# Side-chain swaps in an antibody against a Priestia SCP2 domain

The target was an SCP2 domain-containing protein from Priestia, possibly a single domain of it. Its site combined a lysine-rich helical face with neighbouring strands and loops that carried several hydrophobic side chains.

Target sequence: MKLKTLVHSFMKRLTKSAHLLPLMGEEYFVISLQDETDSYSLLISKGEQIVVSGLVQQANVRIQGDNKSYYDLLLSLEALQKLSKQHQVVIEGSFADVLKAEMLIKLATKEQKGKVVQLAS

Starting antibody Fv: VH: QVQLVQSGAEVKKPGASVKVSCKASGYTFTVHEMHWVRQAPGQGLEWMGRIVVHNGRTKYAPRLQDRVTMTRDTSTSTVYMELSSLRSEDTAVYYCAREQGQGIEYWGQGTTVTVSS VL: DVVMTQSPLSLPVTLGQPASISCKSSQSLMLAEGLNQLNWFQQRPGQSPRRLIYWASERASGVPDRFSGSGSGTDFTLKISRVEAEDVGVYYCMQNEYLPYTFGQGTRLEIK

All structures and binding outcomes described here were computed, not measured. Antibody residues carry H: for the heavy chain or L: for the light chain, and target residues have no prefix. Numbering runs sequentially along each chain.

In the starting model, the light chain lay against the helix from K4 to K16. The heavy chain covered Y28, L43 and much of the stretch from E48 to V56.

## Trial 1: L:E97D

With L:E97D, computed binding went down sharply. The CDR-L3 glutamate had held K4 through a salt bridge and a backbone hydrogen bond, whereas the variant could not be placed reliably on the target. Aspartate keeps the charge but is one carbon shorter, so reach may have been limiting in this particular background. The starting design was kept.

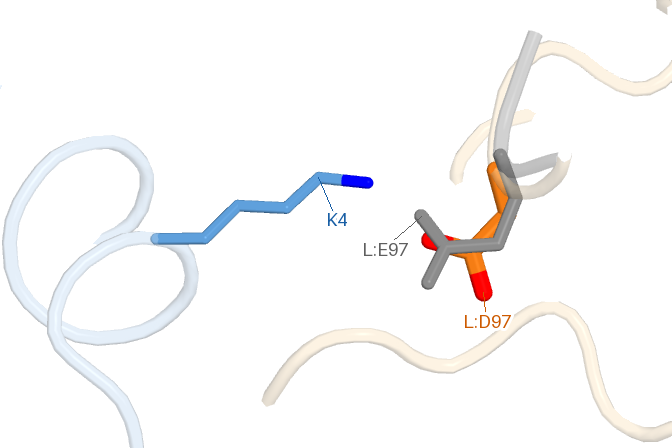
L:E97D beside target K4, with the old side chain gray, the new one orange and the target residue blue. Throughout, dashed lines are the polar contacts of just the one model drawn; the text goes by what most predictions agree on, which may be fewer bonds.

## Trial 2: H:Q100N

The swap H:Q100N was strongly favored by the calculation and gave the best design so far. In CDR-H3, asparagine kept glutamine's backbone-to-backbone hydrogen bond with V51 but gave up its packing against I50. Elsewhere, H:E33 gained contact with V52, and H:V52 with S53. The shorter side chain may have let the neighbouring loops settle closer to the strand.

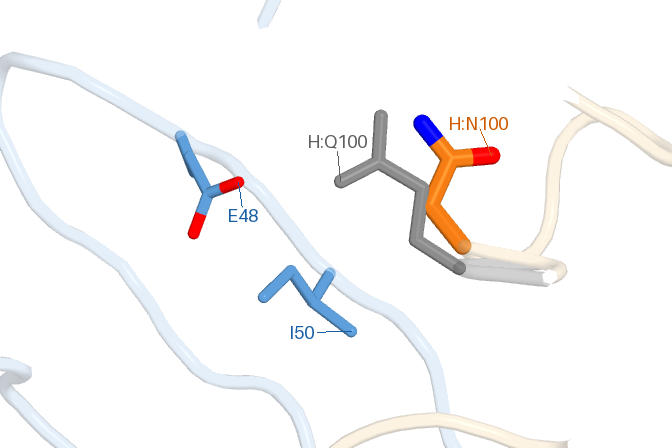
H:Q100N with target E48 and I50.

## Trial 3: H:E33L

The H:E33L variant was predicted to bind far more weakly and was dropped. This CDR-H1 glutamate had rested against V52 and hydrogen-bonded to S53, including its backbone. With leucine, no dependable binding arrangement emerged. A hydrocarbon side chain cannot form hydrogen bonds, which probably made it a poor partner for this polar spot.

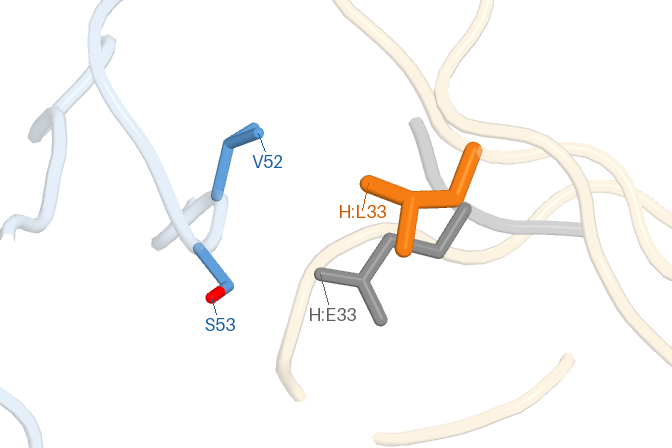
H:E33L with target V52 and S53.

## Trial 4: L:L31S

L:L31S underperformed in silico by a wide margin and was set aside. The CDR-L1 leucine had lain against T5 and H8, and the serine variant's position on the target was uncertain. Serine is small and polar, so it likely could not cover the same patch of helix.

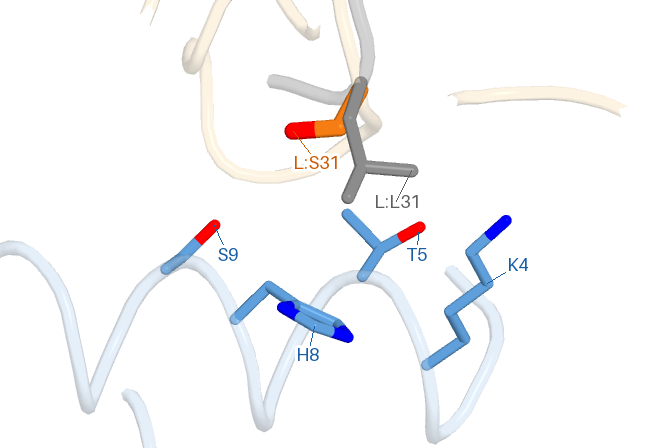
L:L31S laid onto the earlier design's pose, with target K4, T5, H8 and S9.

## Trial 5: H:H54D and L:L31F

Together, H:H54D and L:L31F had a strongly negative predicted effect, and neither was kept. H:H54 in CDR-H2 had hydrogen-bonded to the S53 backbone and nestled against G54, L55 and V56, while L:L31 had touched T5 and H8. The variant gave no trustworthy complex. Aspartate may have covered the loop poorly, or phenylalanine may have crowded the helix, but their effects could not be separated.

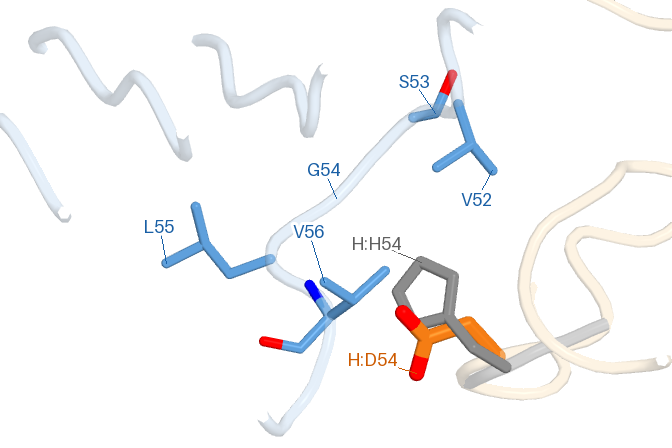
H:H54D laid onto the earlier design's pose, with target V52 through V56.

## Trial 6: L:E58D and L:E97D

With L:E58D and L:E97D, computed binding went up, and both swaps entered the best design so far. L:D58 in CDR-L2 kept the salt bridge to K16 but no longer packed against it. L:D97 preserved the salt bridge and backbone hydrogen bond to K4, and L:L31 regained a contact with K4.

L:E97D had been strongly disfavored in trial 1, but here both H:Q100N and L:E58D accompanied it. Either might have helped accommodate it. A swap's effect can depend on the rest of the sequence.

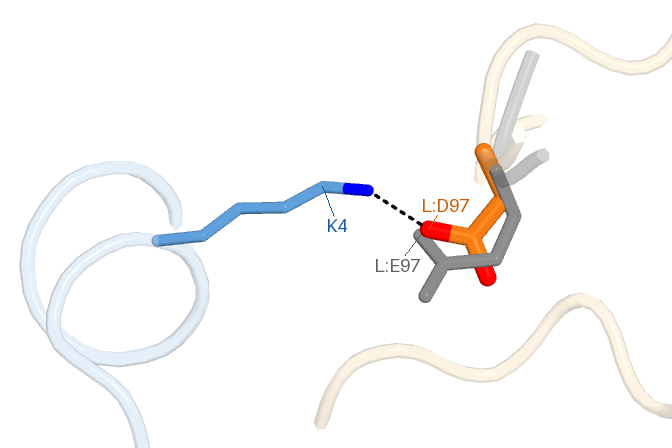
L:E97D with target K4.

## Trial 7: L:L35F

L:L35F was heavily disfavored by the calculation and was left behind. The CDR-L1 leucine had fitted among H8, S9 and K12, whereas the variant had no well-defined placement. Both side chains are hydrophobic, which suggested that the larger, rigid ring was a poor match in shape.

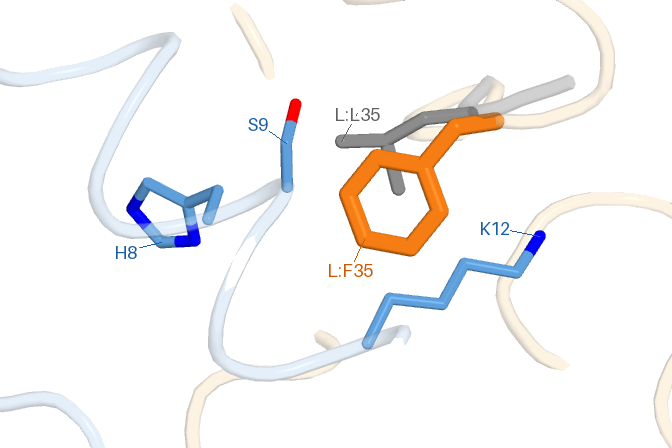
L:L35F laid onto the earlier design's pose, with target H8, S9 and K12.

## Trial 8: H:E33D

Computed binding went down steeply with H:E33D, so glutamate stayed. Aspartate only grazed V52 and S53, where glutamate had packed and hydrogen-bonded. A backbone hydrogen bond between H:G101 and H8 also disappeared. Since the charge was unchanged, the likely problem was insufficient reach.

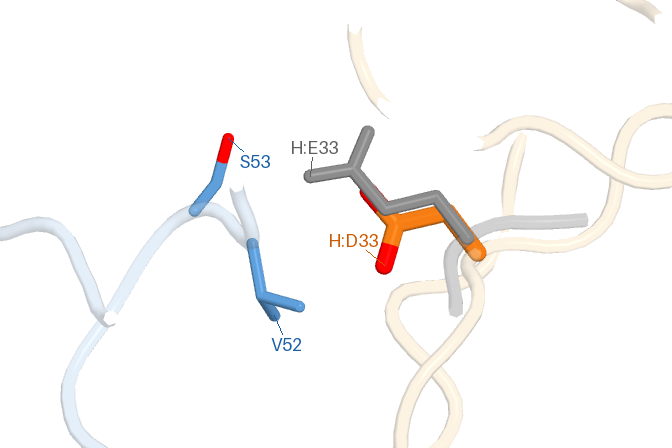
H:E33D with target V52 and S53.

## Trial 9: L:G34K and L:L35Y

The variant carrying L:G34K and L:L35Y was predicted to bind much more weakly and was discarded. The backbone of L:G34 had hydrogen-bonded to K12, next to the helix contacts of L:L35. The new complex was too uncertain to interpret. Lysine added positive charge near an already positive surface, and tyrosine resembled the phenylalanine of trial 7, so either could have contributed.

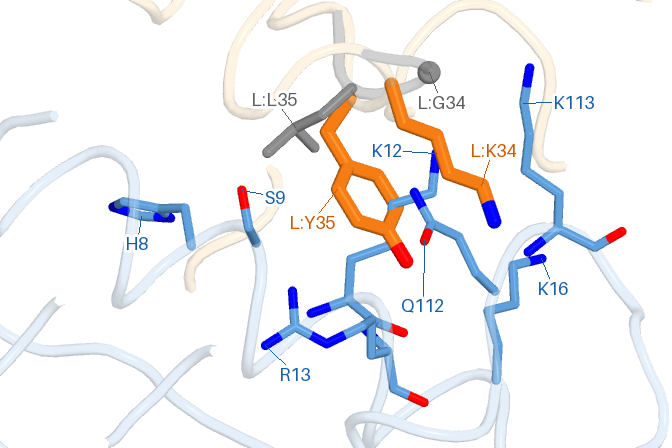
L:G34K and L:L35Y laid onto the earlier design's pose, with target residues including H8, S9, K12, R13 and K16.

## Trial 10: L:Q37Y and L:W55D

The predicted effect of L:Q37Y with L:W55D was strongly negative, and the pair was not retained. Tyrosine packed against H8, which glutamine had scarcely reached. In CDR-L2, aspartate kept tryptophan's contact with K12 and added a salt bridge to it, but lost T15. L:D58 also paired with K12.

The heavy chain, meanwhile, lost the contact of H:E33 with V52, that of H:H54 with G54, and the backbone bond from H:N100 to V51. Gains on the helix may have come at the expense of fit along the strand.

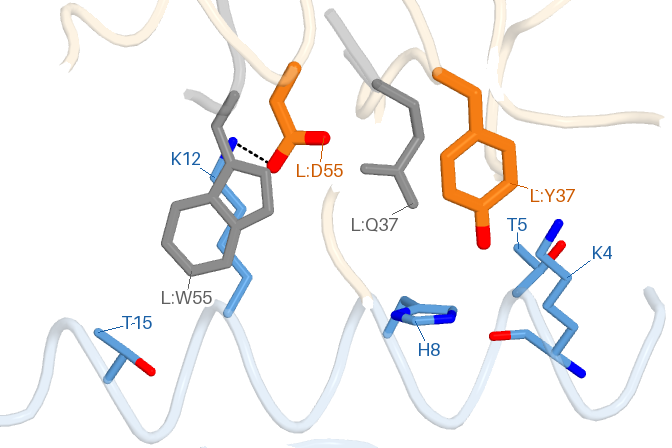
L:Q37Y and L:W55D with target K4, T5, H8, K12 and T15.

## Trial 11: H:H32S and H:Q102L

H:H32S combined with H:Q102L underperformed in silico, leaving the best design so far unchanged. Serine lost histidine's packing against I50. Glutamine had only brushed Q49, and leucine made similarly faint contact with H8, T15, Q49 and V51.

H:N100 picked up I50 and L:Q37 hydrogen-bonded to H8, but H:E33 lost V52, H:G101 lost its bond to H8, and L:L31 lost K4. Neither swap could be singled out as the cause.

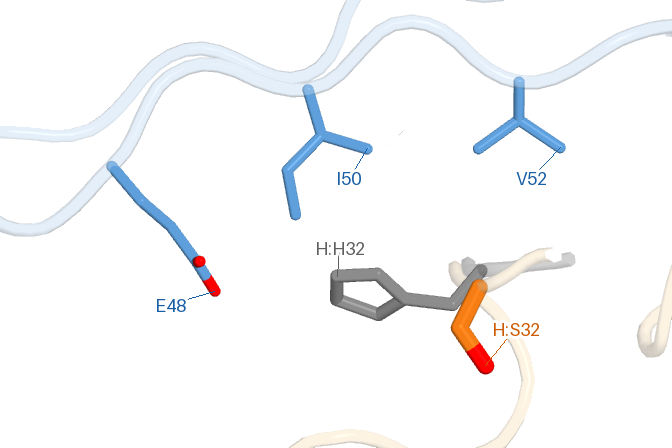
H:H32S with target E48, I50 and V52.

## Trial 12: H:H54E

The calculation disfavored H:H54E, and histidine remained. Glutamate kept V56 and reached Q57, bonding to its backbone, but left S53, G54 and L55. New contacts joined H:V31 to I50, H:H32 to E48 and H:N55 to L55. On the helix, however, H:G101 lost its bond to H8, L:L31 lost T5 and L:L35 lost K12. The antibody may have shifted to accommodate glutamate farther along the loop.

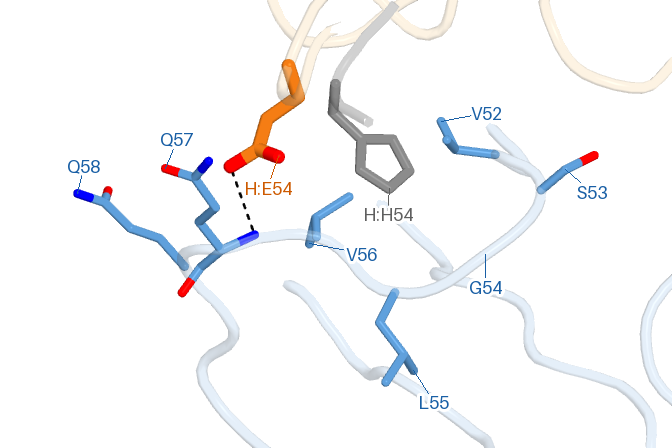
H:H54E with target V52 through Q58.

## Trial 13: H:G101L

With H:G101L, the antibody was predicted to bind more weakly, so glycine was kept. Leucine packed against M11 and V51, but glycine's backbone hydrogen bond to H8 vanished, as did the one between H:N100 and V51. H:E33 also lost V52, and L:L31 lost K4. Making room for a side chain probably displaced the CDR-H3 backbone.

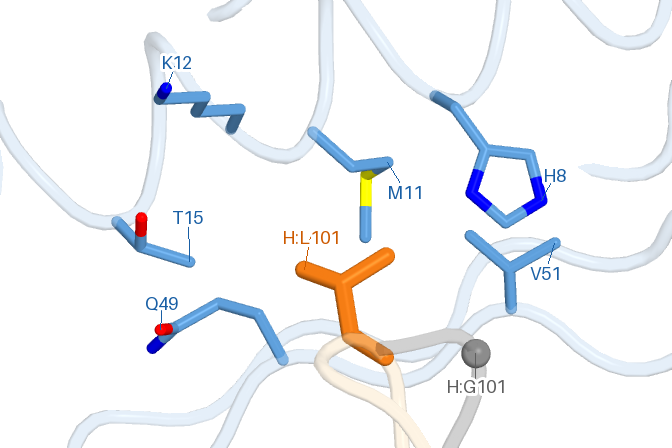
H:G101L with target H8, M11, K12, T15, Q49 and V51.

## Trial 14: H:V31Y

The H:V31Y variant was predicted to bind more tightly and became the best design so far. In the preceding design, this CDR-H1 valine had packed only against L43, whereas tyrosine reached both L43 and Y28. Broader coverage of this hydrophobic patch apparently outweighed the loss of a hydrogen bond from H:E33 to S53. The bond to the S53 backbone survived.

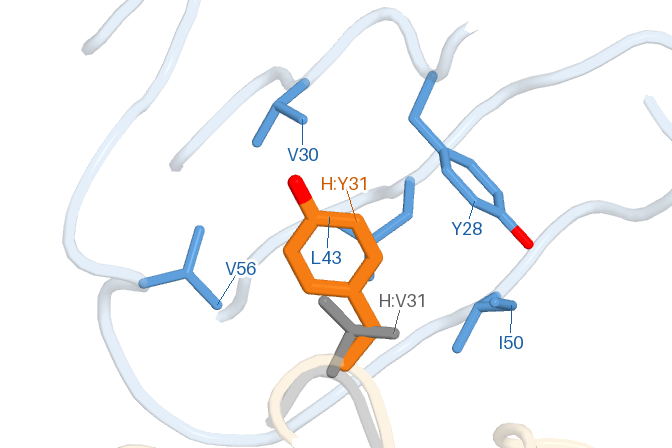
H:V31Y with target Y28, V30, L43, I50 and V56.

## Trial 15: L:W55E

Computed binding went down with L:W55E, and the swap was not adopted. Glutamate stayed against K12 and formed a salt bridge with it, but lost tryptophan's contact with T15. L:D58 also bridged to K12, and H:E33 recovered its bond to S53. As in trial 10, charge pairing seemed a poor substitute for the broad ring, perhaps because charged groups pay a price for shedding water.

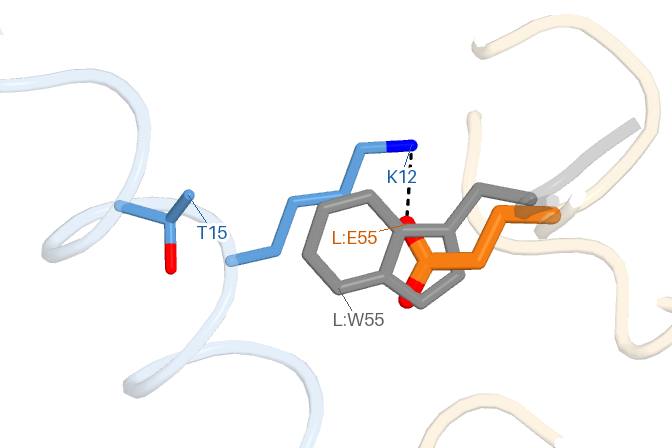
L:W55E with target K12 and T15.

## Trial 16: H:E33H

H:E33H had a large negative predicted effect and was dropped. Glutamate had still touched V52 and bonded to the S53 backbone, while the histidine variant found no convincing orientation. Taken with leucine and aspartate, this suggested that the position needed both glutamate's length and its carboxylate.

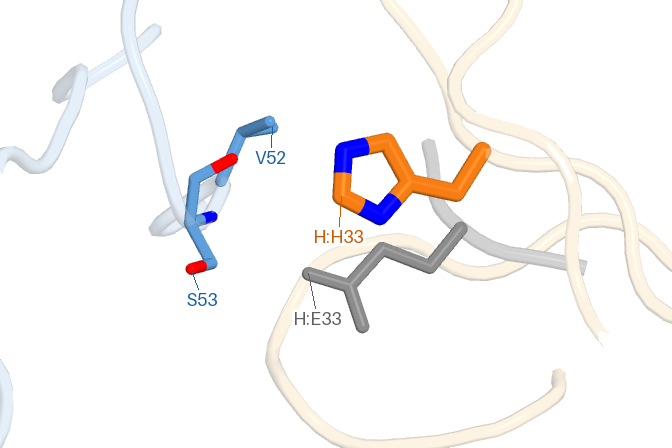
H:E33H with target V52 and S53.

## Trial 17: H:G101L

H:G101L, now in the design carrying H:V31Y, again underperformed in silico and was not kept. Leucine once more met M11 and V51, while the CDR-H3 backbone bonds to H8 and V51 disappeared. L:L31 also lost K4, and L:W55 lost T15. The repeat supported the idea that backbone fit mattered more here than added hydrophobic contact.

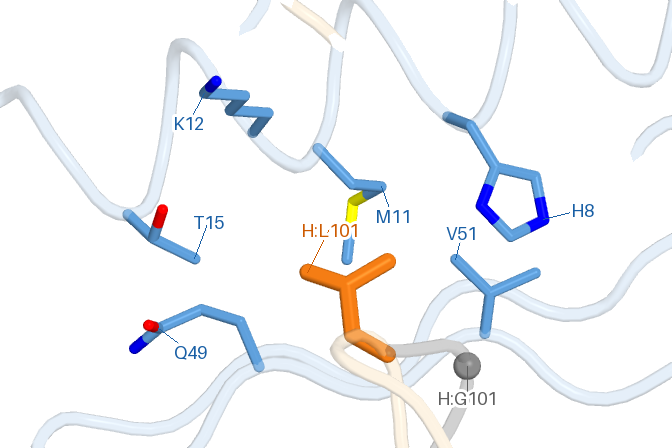
H:G101L with target H8, M11, K12, T15, Q49 and V51.

## The final design

The best design overall came from trial 14 and carried H:V31Y, H:Q100N, L:E58D and L:E97D. It was predicted to bind far more tightly than the start, and its interface was modelled with confidence.

Final sequence: VH: QVQLVQSGAEVKKPGASVKVSCKASGYTFTYHEMHWVRQAPGQGLEWMGRIVVHNGRTKYAPRLQDRVTMTRDTSTSTVYMELSSLRSEDTAVYYCARENGQGIEYWGQGTTVTVSS VL: DVVMTQSPLSLPVTLGQPASISCKSSQSLMLAEGLNQLNWFQQRPGQSPRRLIYWASDRASGVPDRFSGSGSGTDFTLKISRVEAEDVGVYYCMQNDYLPYTFGQGTRLEIK

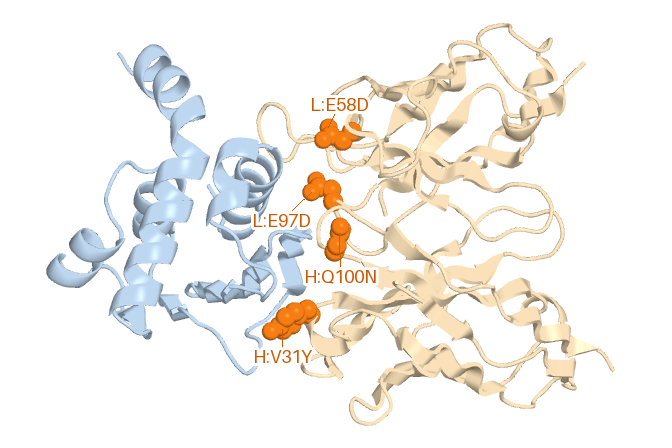
The whole final complex, with the target pale blue, the antibody pale orange and side chains that differ from the start as orange spheres.

## What this target wants from a binder

Along the strands and loops, the predictions favored tyrosine at H:31 against Y28 and L43, glutamate at H:33 reaching the S53 backbone, and histidine at H:54 spanning V52 to V56. H:H32 covered I50, though it was never swapped alone. In CDR-H3, they favored asparagine at H:100 and glycine at H:101, whose backbones bonded to V51 and H8. H:R98 paired with E48, while H:E105 sat close to that same negative charge; neither was varied.

On the helix, they favored leucines at L:31 and L:35 and tryptophan at L:55, with the L:G34 backbone bonding to K12. Acidic side chains met the surrounding lysines: L:D97 at K4, L:D58 at K16 and the untested L:E33 at K115. The aspartates were favored as a pair, in a design already carrying H:Q100N.

The predictions argued against aromatic rings at L:35, serine at L:31, acids at L:55 or H:54, bulk at H:101, and shortening or neutralizing H:E33. New salt bridges and extra packing were generally disfavored when they displaced the existing fit against the helix or the backbone hydrogen bonds along the strand.